# Antibody mutations at an aromatic site on an ArsR-type protein

A tyrosine marked one edge of the binding site, contacted by both antibody chains and sitting beside a helical surface of phenylalanines and leucines. The target was an HTH arsR-type domain-containing protein from Methanomicrobia, possibly a single domain of it, and the binder was an antibody Fv. All structures and binding effects described here were computed, so they are plausible estimates rather than measurements.

Target sequence: MPDAEKRTNAILRILEDQHPHSVSEIASRVNISEEKVELFLRFLAKYGFVTYDEDKKTATIRADSFSLKETSL

Starting Fv: VH: QVQLVQSGAEVKKPGSSVKVSCKASGYISDEDLTHWVRQAPGQGLEWMGWIFEEFALRQYNEKFKGRVTITADKSTSTAYMELSSLRSEDTAVYYCARGNGYFEYWGQGTTVTVSS VL: DIQMTQSPSSLSASVGDRVTITCKASQNINNRLAWYQQKPGKAPKSLISSASTLQSGVPSRFSGSGSGTDFTLTISSLQPEDFATYFCQQHLRPPMTFGQGTKVEIK

A model of the two together, with the target as the first chain:
């Protein structure tokens, strides 16, 4: 499994509890840069998979539109 | 400015597979996705799926799920689309495209002909 | 899935004519609509994104308008190089979907 897929799955597992999670919390927990976490969360928000709060830098997953898989959606 | 160069035309038999490559050059945004779109002769455009390479996220059009695989090799700036179990109705021009939801850059297209 | 319906399917026009093509979405897509031009044997070319944003290098005779479900591409004075097929595309969410195309032909 590529390292990118492992990191992506780790981020998605954090978001699965449907509570708000911050960029800094996620970056620390998965040991990647805040810039990469923010890039990923903005992508997910653009397509309606999360709600992203720009002021608080937190994301909350929207359960109705996303199926989590290791190598595909 | 981005250029997308695709692999050459292919003639395939029913039941086989095809893998089309798409090499990108020039400035490539981290936010951009690689999409695959096809066009059967005299027909409209049909989105097949995308890959967000940075995070290895893929999404496929449901009508191709199970037959299409989209991959990328970041070290060569090359994306791939493989379509399996080919049928005559898969005869089309296959395009790669890049952009953030809309298709700002397009490859030249790869003609795939499926015939017995 | 979001269905995109273009009209007309084809039209005949003369150089200098004003041409209008419409695109309807089956549900609200805000301003997330793009237009493409395609000539025979060529890849599509992006003209407009976000309903009205003209892409770099596209002549100012092309314009887009609309929001929600109803969108329009206008060519203010048709030129010989504008005879082509035009497609709309929603870019709100996957699966990305296209209108069936509008062929603009010389009269």
């Amino acid at each position: 499994m590529p390292d990118a897929e492992k990191r992506t799955n780790a981020i998605l597992r954090i978001l699965e509890d449907q509570h708000p999670h911050s960029v800094s919390e996620i970056a620390s927990r998965v040991n990647i840069s805040e810039e990469k976490v923010e890039l990923f969360l903005r992508f997910l928000a653009k397509y309606g998979f999360v709600t992203y709060d720009e002021d608080k830098k937190t994301a909350t997953i929207r359960a109705d539109s996303f199926s989590l898989k290791e190598t595909s959606l | 400015q981005v250029q997308l160069v695709q692999s050459g035309a292919e003639v395939k038999k029913p039941g086989s597979s095809v893998k089309v490559s798409c090499k990108a050059s020039g400035y490539i945004s981290d936010e951009d996705l690689t999409h695959w779109v096809r066009q059967a002769p005299g027909q409209g455009l049909e989105w097949m799926g995308w890959i967000f390479e940075e995070f290895a996220l893929r999404q496929y059009n449901e009508k191709f799920k199970g037959r299409v695989t989209i991959t990328a090799d970041k070290s060569t700036s090359t994306a791939y689309m493989e379509l399996s179990s080919l049928r005559s109705e898969d005869t089309a021009v296959y395009y790669c495209a890049r952009g953030n939801g809309y298709f700002e850059y397009w490859g030249q297209g790869t003609t795939v002909t499926v015939s017995s | 899935d979001i269905q995109m319906t273009q009209s007309p399917s084809s039209l005949s026009a003369s150089v200098g004519d004003r041409v209008t093509i419409t695109c309807k979405a089956s549900q609200n897509i805000n301003n997330r609509l793009a237009w493409y031009q395609q000539k025979p044997g060529k890849a599509p070319k992006s003209l407009i994104s976000s309903a009205s944003t003209l892409q770099s290098g596209v002549p100012s005779r092309f314009s887009g308008s609309g929001s929600g479900t109803d969108f329009t591409l206008t060519i203010s004075s048709l030129q010989p190089e504008d005879f082509a097929t035009y497609f709309c595309q929603q870019h709100l969410r996957p699966p990305m979907t296209f209108g069936q195309g509008t062929k603009v032909e010389i009269k």

HC and LC denote the heavy and light chains, each numbered sequentially rather than by an antibody convention. Initially, CDR-H2 lay against target L39, F40 and F43, while the tyrosine, target Y47, met CDR-H2, CDR-H3 and CDR-L3. Each round mutated the best design so far, called the reference, and was compared with it.

## Round 1: HC F52W

HC F52W, in CDR-H2, ranked better and became the reference. Phenylalanine had packed against target L39 and F43, and tryptophan reached F40 as well. Its larger ring probably covered more of this nonpolar helical face. The backbone of HC N100 also gained a hydrogen bond to target Y47.

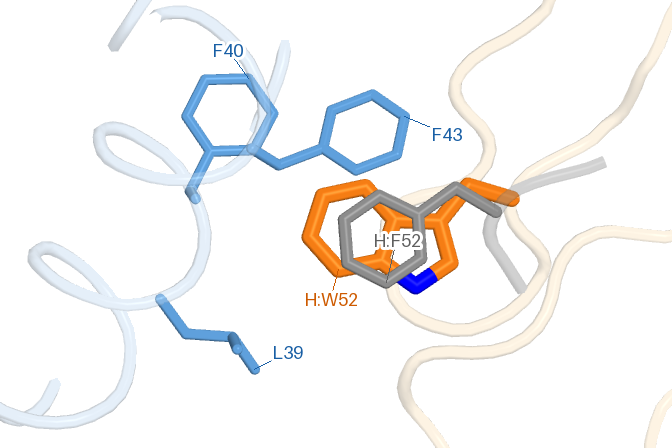
HC F52W beside target L39, F40 and F43, with the old side chain in gray, the new one in orange and target residues in blue. Throughout, dashed lines are the polar contacts of just the one model drawn; the text follows the consensus of the predictions, so the two can differ.

## Round 2: HC N100L

In CDR-H3, HC N100L was predicted to weaken binding greatly and was discarded. Asparagine had formed side-chain hydrogen bonds to target K46 and Y47, whereas leucine bonded to them only through its backbone. HC W50 also lost its packing against Y47. A branched, nonpolar side chain may have fitted this polar edge poorly and disturbed its neighbours.

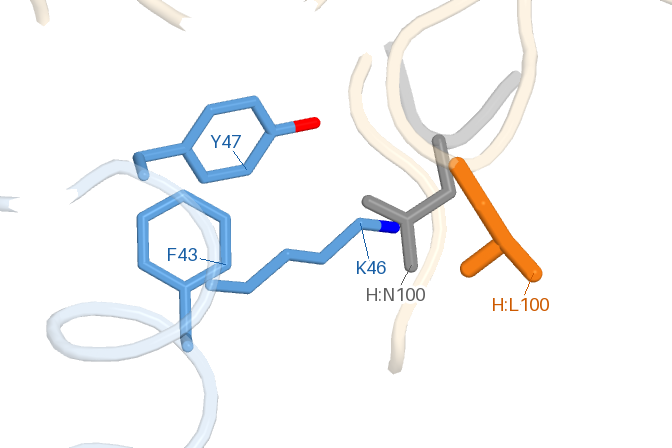
HC N100L with target F43, K46 and Y47.

## Round 3: HC L57S

HC L57S ranked far worse than the reference. This CDR-H2 leucine had rested on target F43 and T71, but serine only grazed those residues, F40 and S72. A small polar group probably left the hydrophobic surface poorly covered. HC R58 gained packing and a backbone hydrogen bond with target S72, and HC E62 no longer lay near the like-charged target E70, but these changes did not compensate.

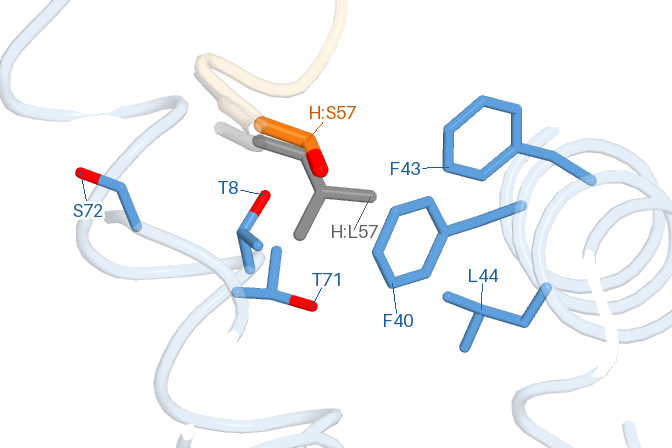
HC L57S among target T8, F40, F43, L44, T71 and S72.

## Round 4: HC G101V

A large loss of binding was predicted for HC G101V, in CDR-H3. The glycine backbone had hydrogen-bonded to target Y47, and valine instead packed against K46. HC W50 and N100 also lost interactions with Y47, and HC L57 with target T71. Glycine's lack of a side chain may have let the loop approach the tyrosine closely, and it was retained.

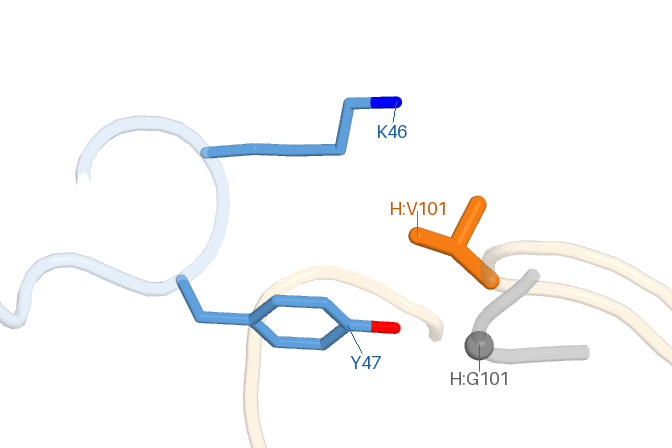
HC G101V next to target K46 and Y47.

## Round 5: HC N100T and LC R93Y

Together, HC N100T and LC R93Y ranked worse, and neither was kept. Threonine preserved the backbone hydrogen bond to target Y47 but lacked asparagine's side-chain bonds to K46 and Y47, and the bond from HC G101 to Y47 disappeared. In CDR-L3, the new tyrosine packed against Y47, which arginine had only brushed. Branching at HC 100 may again have unsettled the loop, although the two mutations could not be separated.

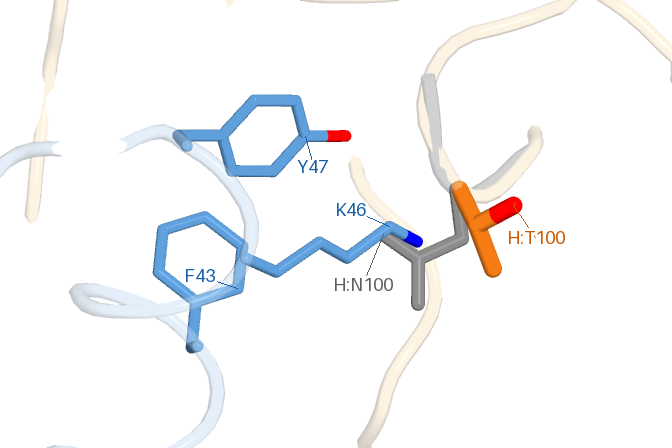
HC N100T with target F43, K46 and Y47.

## Round 6: HC E54Q and HC F55L

The CDR-H2 pair HC E54Q and F55L ranked far worse. In the reference, E54 formed a salt bridge with target K36, while F55 packed against K36, L39 and F40 and hydrogen-bonded to T8 through its backbone. The variant could not be placed reliably on the target, so its contacts were unknown. Losing the charge, the ring or both could have been responsible.

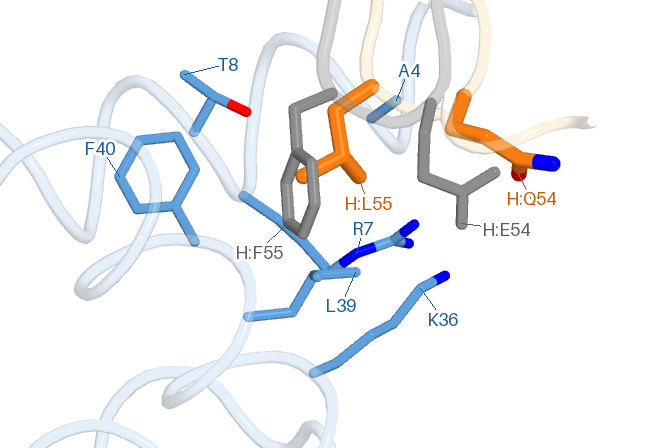
HC E54Q and F55L, overlaid on the reference pose, near target A4, R7, T8, K36, L39 and F40.

## Round 7: HC F55K and HC R58W

Combining HC F55K with R58W was predicted to weaken binding severely. Again, no dependable binding orientation emerged. Lysine put a positive charge in place of a ring that had lain against target K36, L39 and F40, and tryptophan could not reproduce arginine's salt bridge to target E5. Either change was chemically unpromising, but their shares of the loss were unresolved.

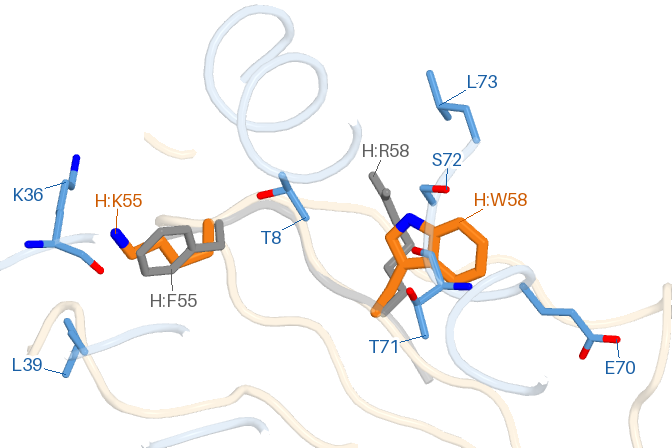
HC F55K and R58W, overlaid on the reference pose, near target T8, K36, L39 and E70 through L73.

## Round 8: HC L57F and HC Q59V

HC L57F with Q59V was predicted to strengthen binding, and both joined F52W in the reference. Where leucine had met target F43 and T71, phenylalanine nestled among T8, L12, F40, F43, L44, F49 and L68. Valine exchanged glutamine's hydrogen bond to target S67 for packing against F66, and HC W50 gained contact with target F49. Fuller coverage of this hydrophobic patch was a likely explanation, though neither mutation was tested alone.

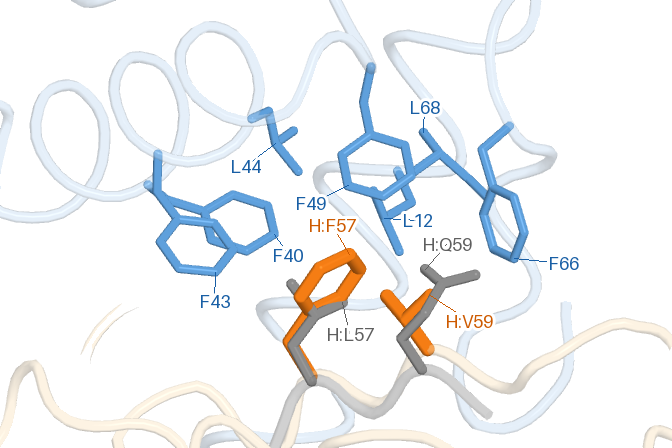
HC L57F and Q59V with target L12, F40, F43, L44, F49, F66 and L68.

## Round 9: HC R58K

HC R58K left the ranking essentially unchanged, so arginine stayed. It had formed a salt bridge with target E5 and packed against T71, whereas lysine made only glancing contact with either. The close ion pair therefore seemed dispensable, at least while the positive charge remained.

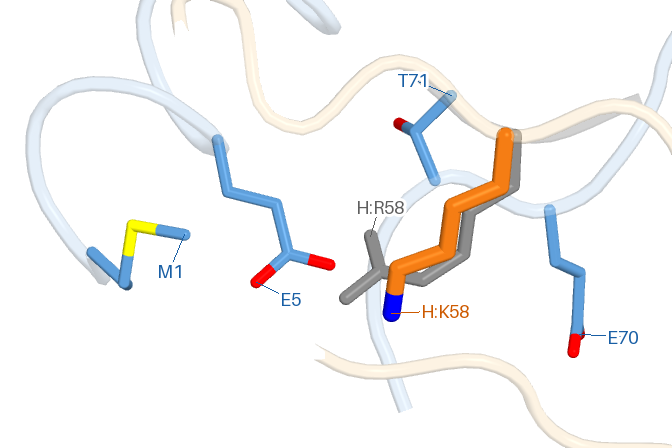
HC R58K near target M1, E5, E70 and T71.

## Round 10: HC N100G

HC N100G ranked level with the reference and was not adopted. Glycine gave up the side-chain hydrogen bonds to target K46 and Y47 and scarcely reached Y47, while HC V59 gained packing against target T71. Those bonds evidently were not essential in this background. The earlier leucine and threonine results may thus have owed more to awkward shape than to missing bonds.

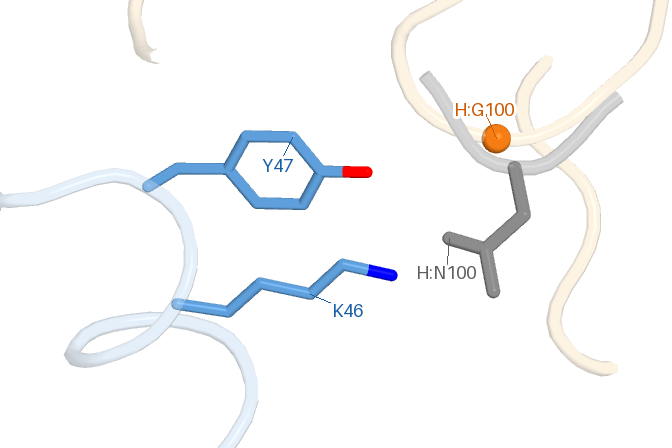
HC N100G beside target K46 and Y47.

## Round 11: HC F55L

On its own, HC F55L ranked far worse. Leucine kept the backbone hydrogen bond to target T8 and the packing against F40, but lost phenylalanine's contacts with K36 and L39. Hydrophobicity alone seemed insufficient, with a broad ring apparently needed to span these residues. Removing that ring could also have accounted for much of the loss in rounds 6 and 7.

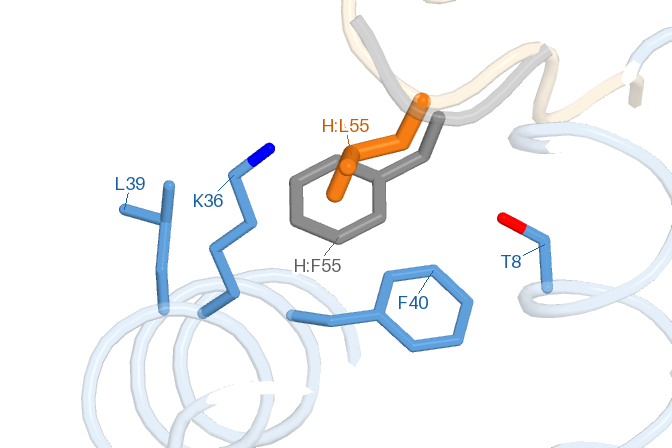
HC F55L with target T8, K36, L39 and F40.

## Round 12: HC L33W

Weaker binding was predicted for HC L33W, in CDR-H1, and leucine remained. Tryptophan kept the contact with target F43 and added Y47, while HC F57 picked up target S72. However, HC W50 lost target F49, HC V59 lost F66, and HC G101 lost its hydrogen bond to Y47. The extra bulk probably displaced neighbours that were already well seated.

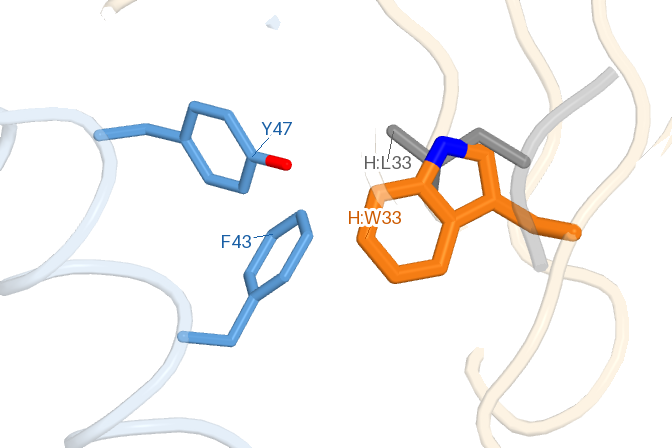
HC L33W against target F43 and Y47.

## Round 13: HC E54N and HC G101Y

The variant carrying HC E54N and G101Y ranked worse and was set aside. Asparagine lost the salt bridge to target K36 and only skimmed A4, K36 and L39. Tyrosine packed against and hydrogen-bonded to target K46 but, like valine before it, lacked glycine's backbone bond to Y47. Either lost interaction could have contributed.

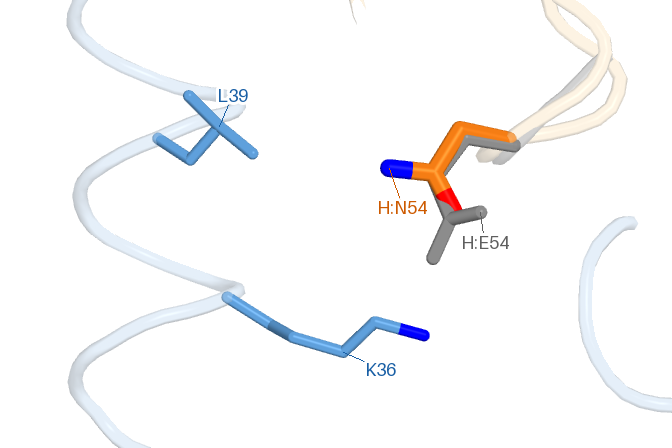
HC E54N near target K36 and L39.

## Round 14: LC L92Y

LC L92Y made no appreciable difference to predicted binding and was not carried forward. In this CDR-L3 position, both side chains stayed at the fringe of target K46 and Y47. LC R32 gained a hydrogen bond to the K46 backbone, while LC R93 came near the like-charged target R62. These effects may have been small or may have cancelled.

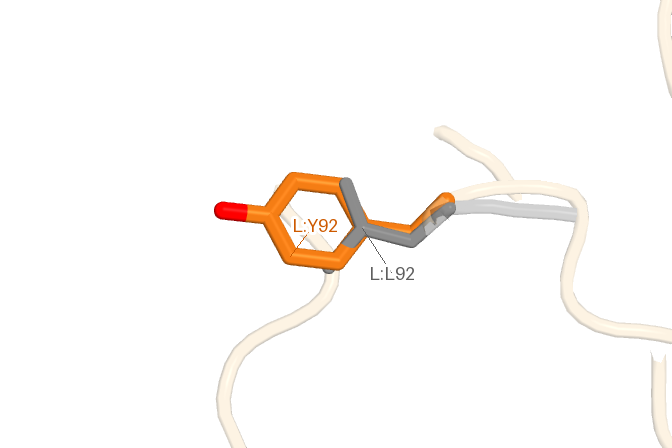
HC-partnering LC L92Y, with no target residue close enough to be drawn.

## Round 15: HC F57Y and HC V59G

HC F57Y with V59G ranked about the same, leaving the reference in place. Tyrosine retained target T8, L12, F40 and F43 but not L44, F49 or L68. Glycine lost target F66 and only grazed T71, and HC W50 lost F49. Meanwhile, HC E54 gained packing against target K36, and HC N100 a backbone hydrogen bond to K46. The contacts did not clearly explain why so much lost packing was tolerated, but the result suggested that an aromatic ring at HC 57 mattered more than valine at HC 59.

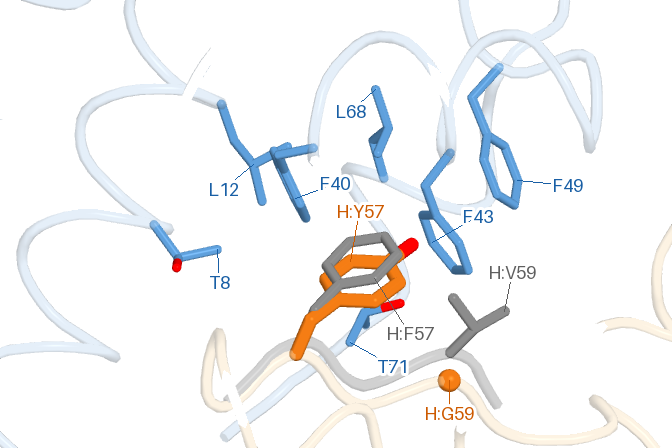
HC F57Y and V59G with target T8, L12, F40, F43, F49, L68 and T71.

## Round 16: LC R93A

Predicted binding held steady with LC R93A, which was not adopted. Alanine, like arginine, had only marginal contact with target Y47, although neighbouring LC P94 lost its packing against target F66. The arginine side chain appeared to contribute little.

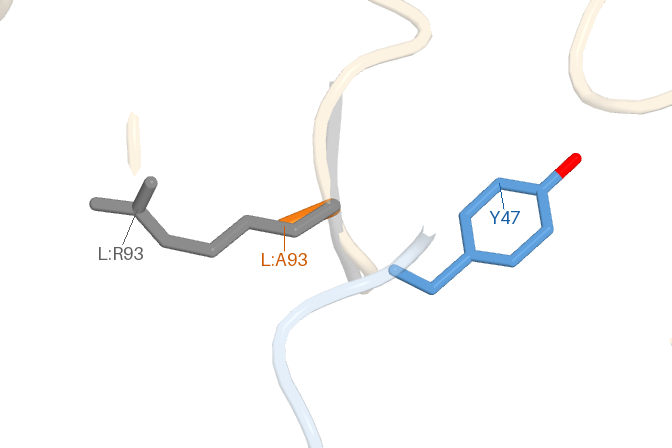
LC R93A near target Y47.

## The final design

The best design was the round 8 reference, carrying HC F52W, L57F and Q59V. It ranked far better than the starting Fv, and its interface was predicted with confidence.

Final Fv: VH: QVQLVQSGAEVKKPGSSVKVSCKASGYISDEDLTHWVRQAPGQGLEWMGWIWEEFAFRVYNEKFKGRVTITADKSTSTAYMELSSLRSEDTAVYYCARGNGYFEYWGQGTTVTVSS VL: DIQMTQSPSSLSASVGDRVTITCKASQNINNRLAWYQQKPGKAPKSLISSASTLQSGVPSRFSGSGSGTDFTLTISSLQPEDFATYFCQQHLRPPMTFGQGTKVEIK

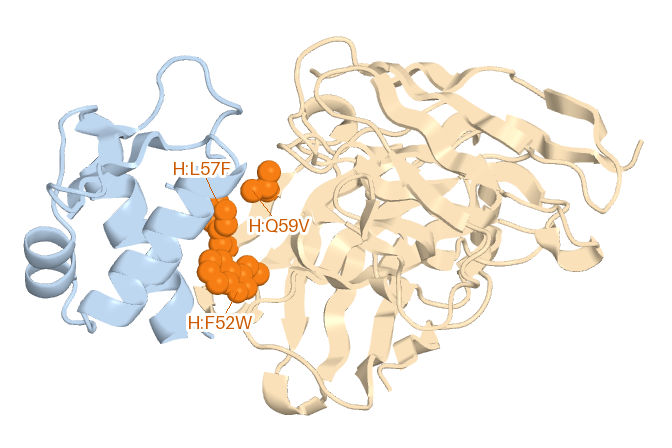
The final complex, with the target in pale blue, the binder in pale orange and side chains that differ from the start as orange spheres.

## What the target wants from a binder

The predictions favored aromatic CDR-H2 side chains over the hydrophobic surface around target F40 and F43. Tryptophan at HC 52 and phenylalanine at HC 55 covered the L39 side. HC 57 suited phenylalanine, or apparently tyrosine, directed toward target L12, and HC W50 bridged target F43, Y47 and F49.

Around target Y47, the predictions favored a close, uncrowded fit: glycine at HC 101, asparagine or glycine at HC 100, and leucine rather than tryptophan at HC 33. LC P94 and M96 completed the packing there. Glutamate at HC 54 and a basic residue at HC 58 complemented target K36 and E5, although the need for either charge was never isolated. HC 59, LC 92 and LC 93 appeared more permissive.

The changes to avoid, by these predictions, were removing the ring at HC 55, placing a small polar residue at HC 57, and adding branched or bulky side chains at HC 33, 100 or 101.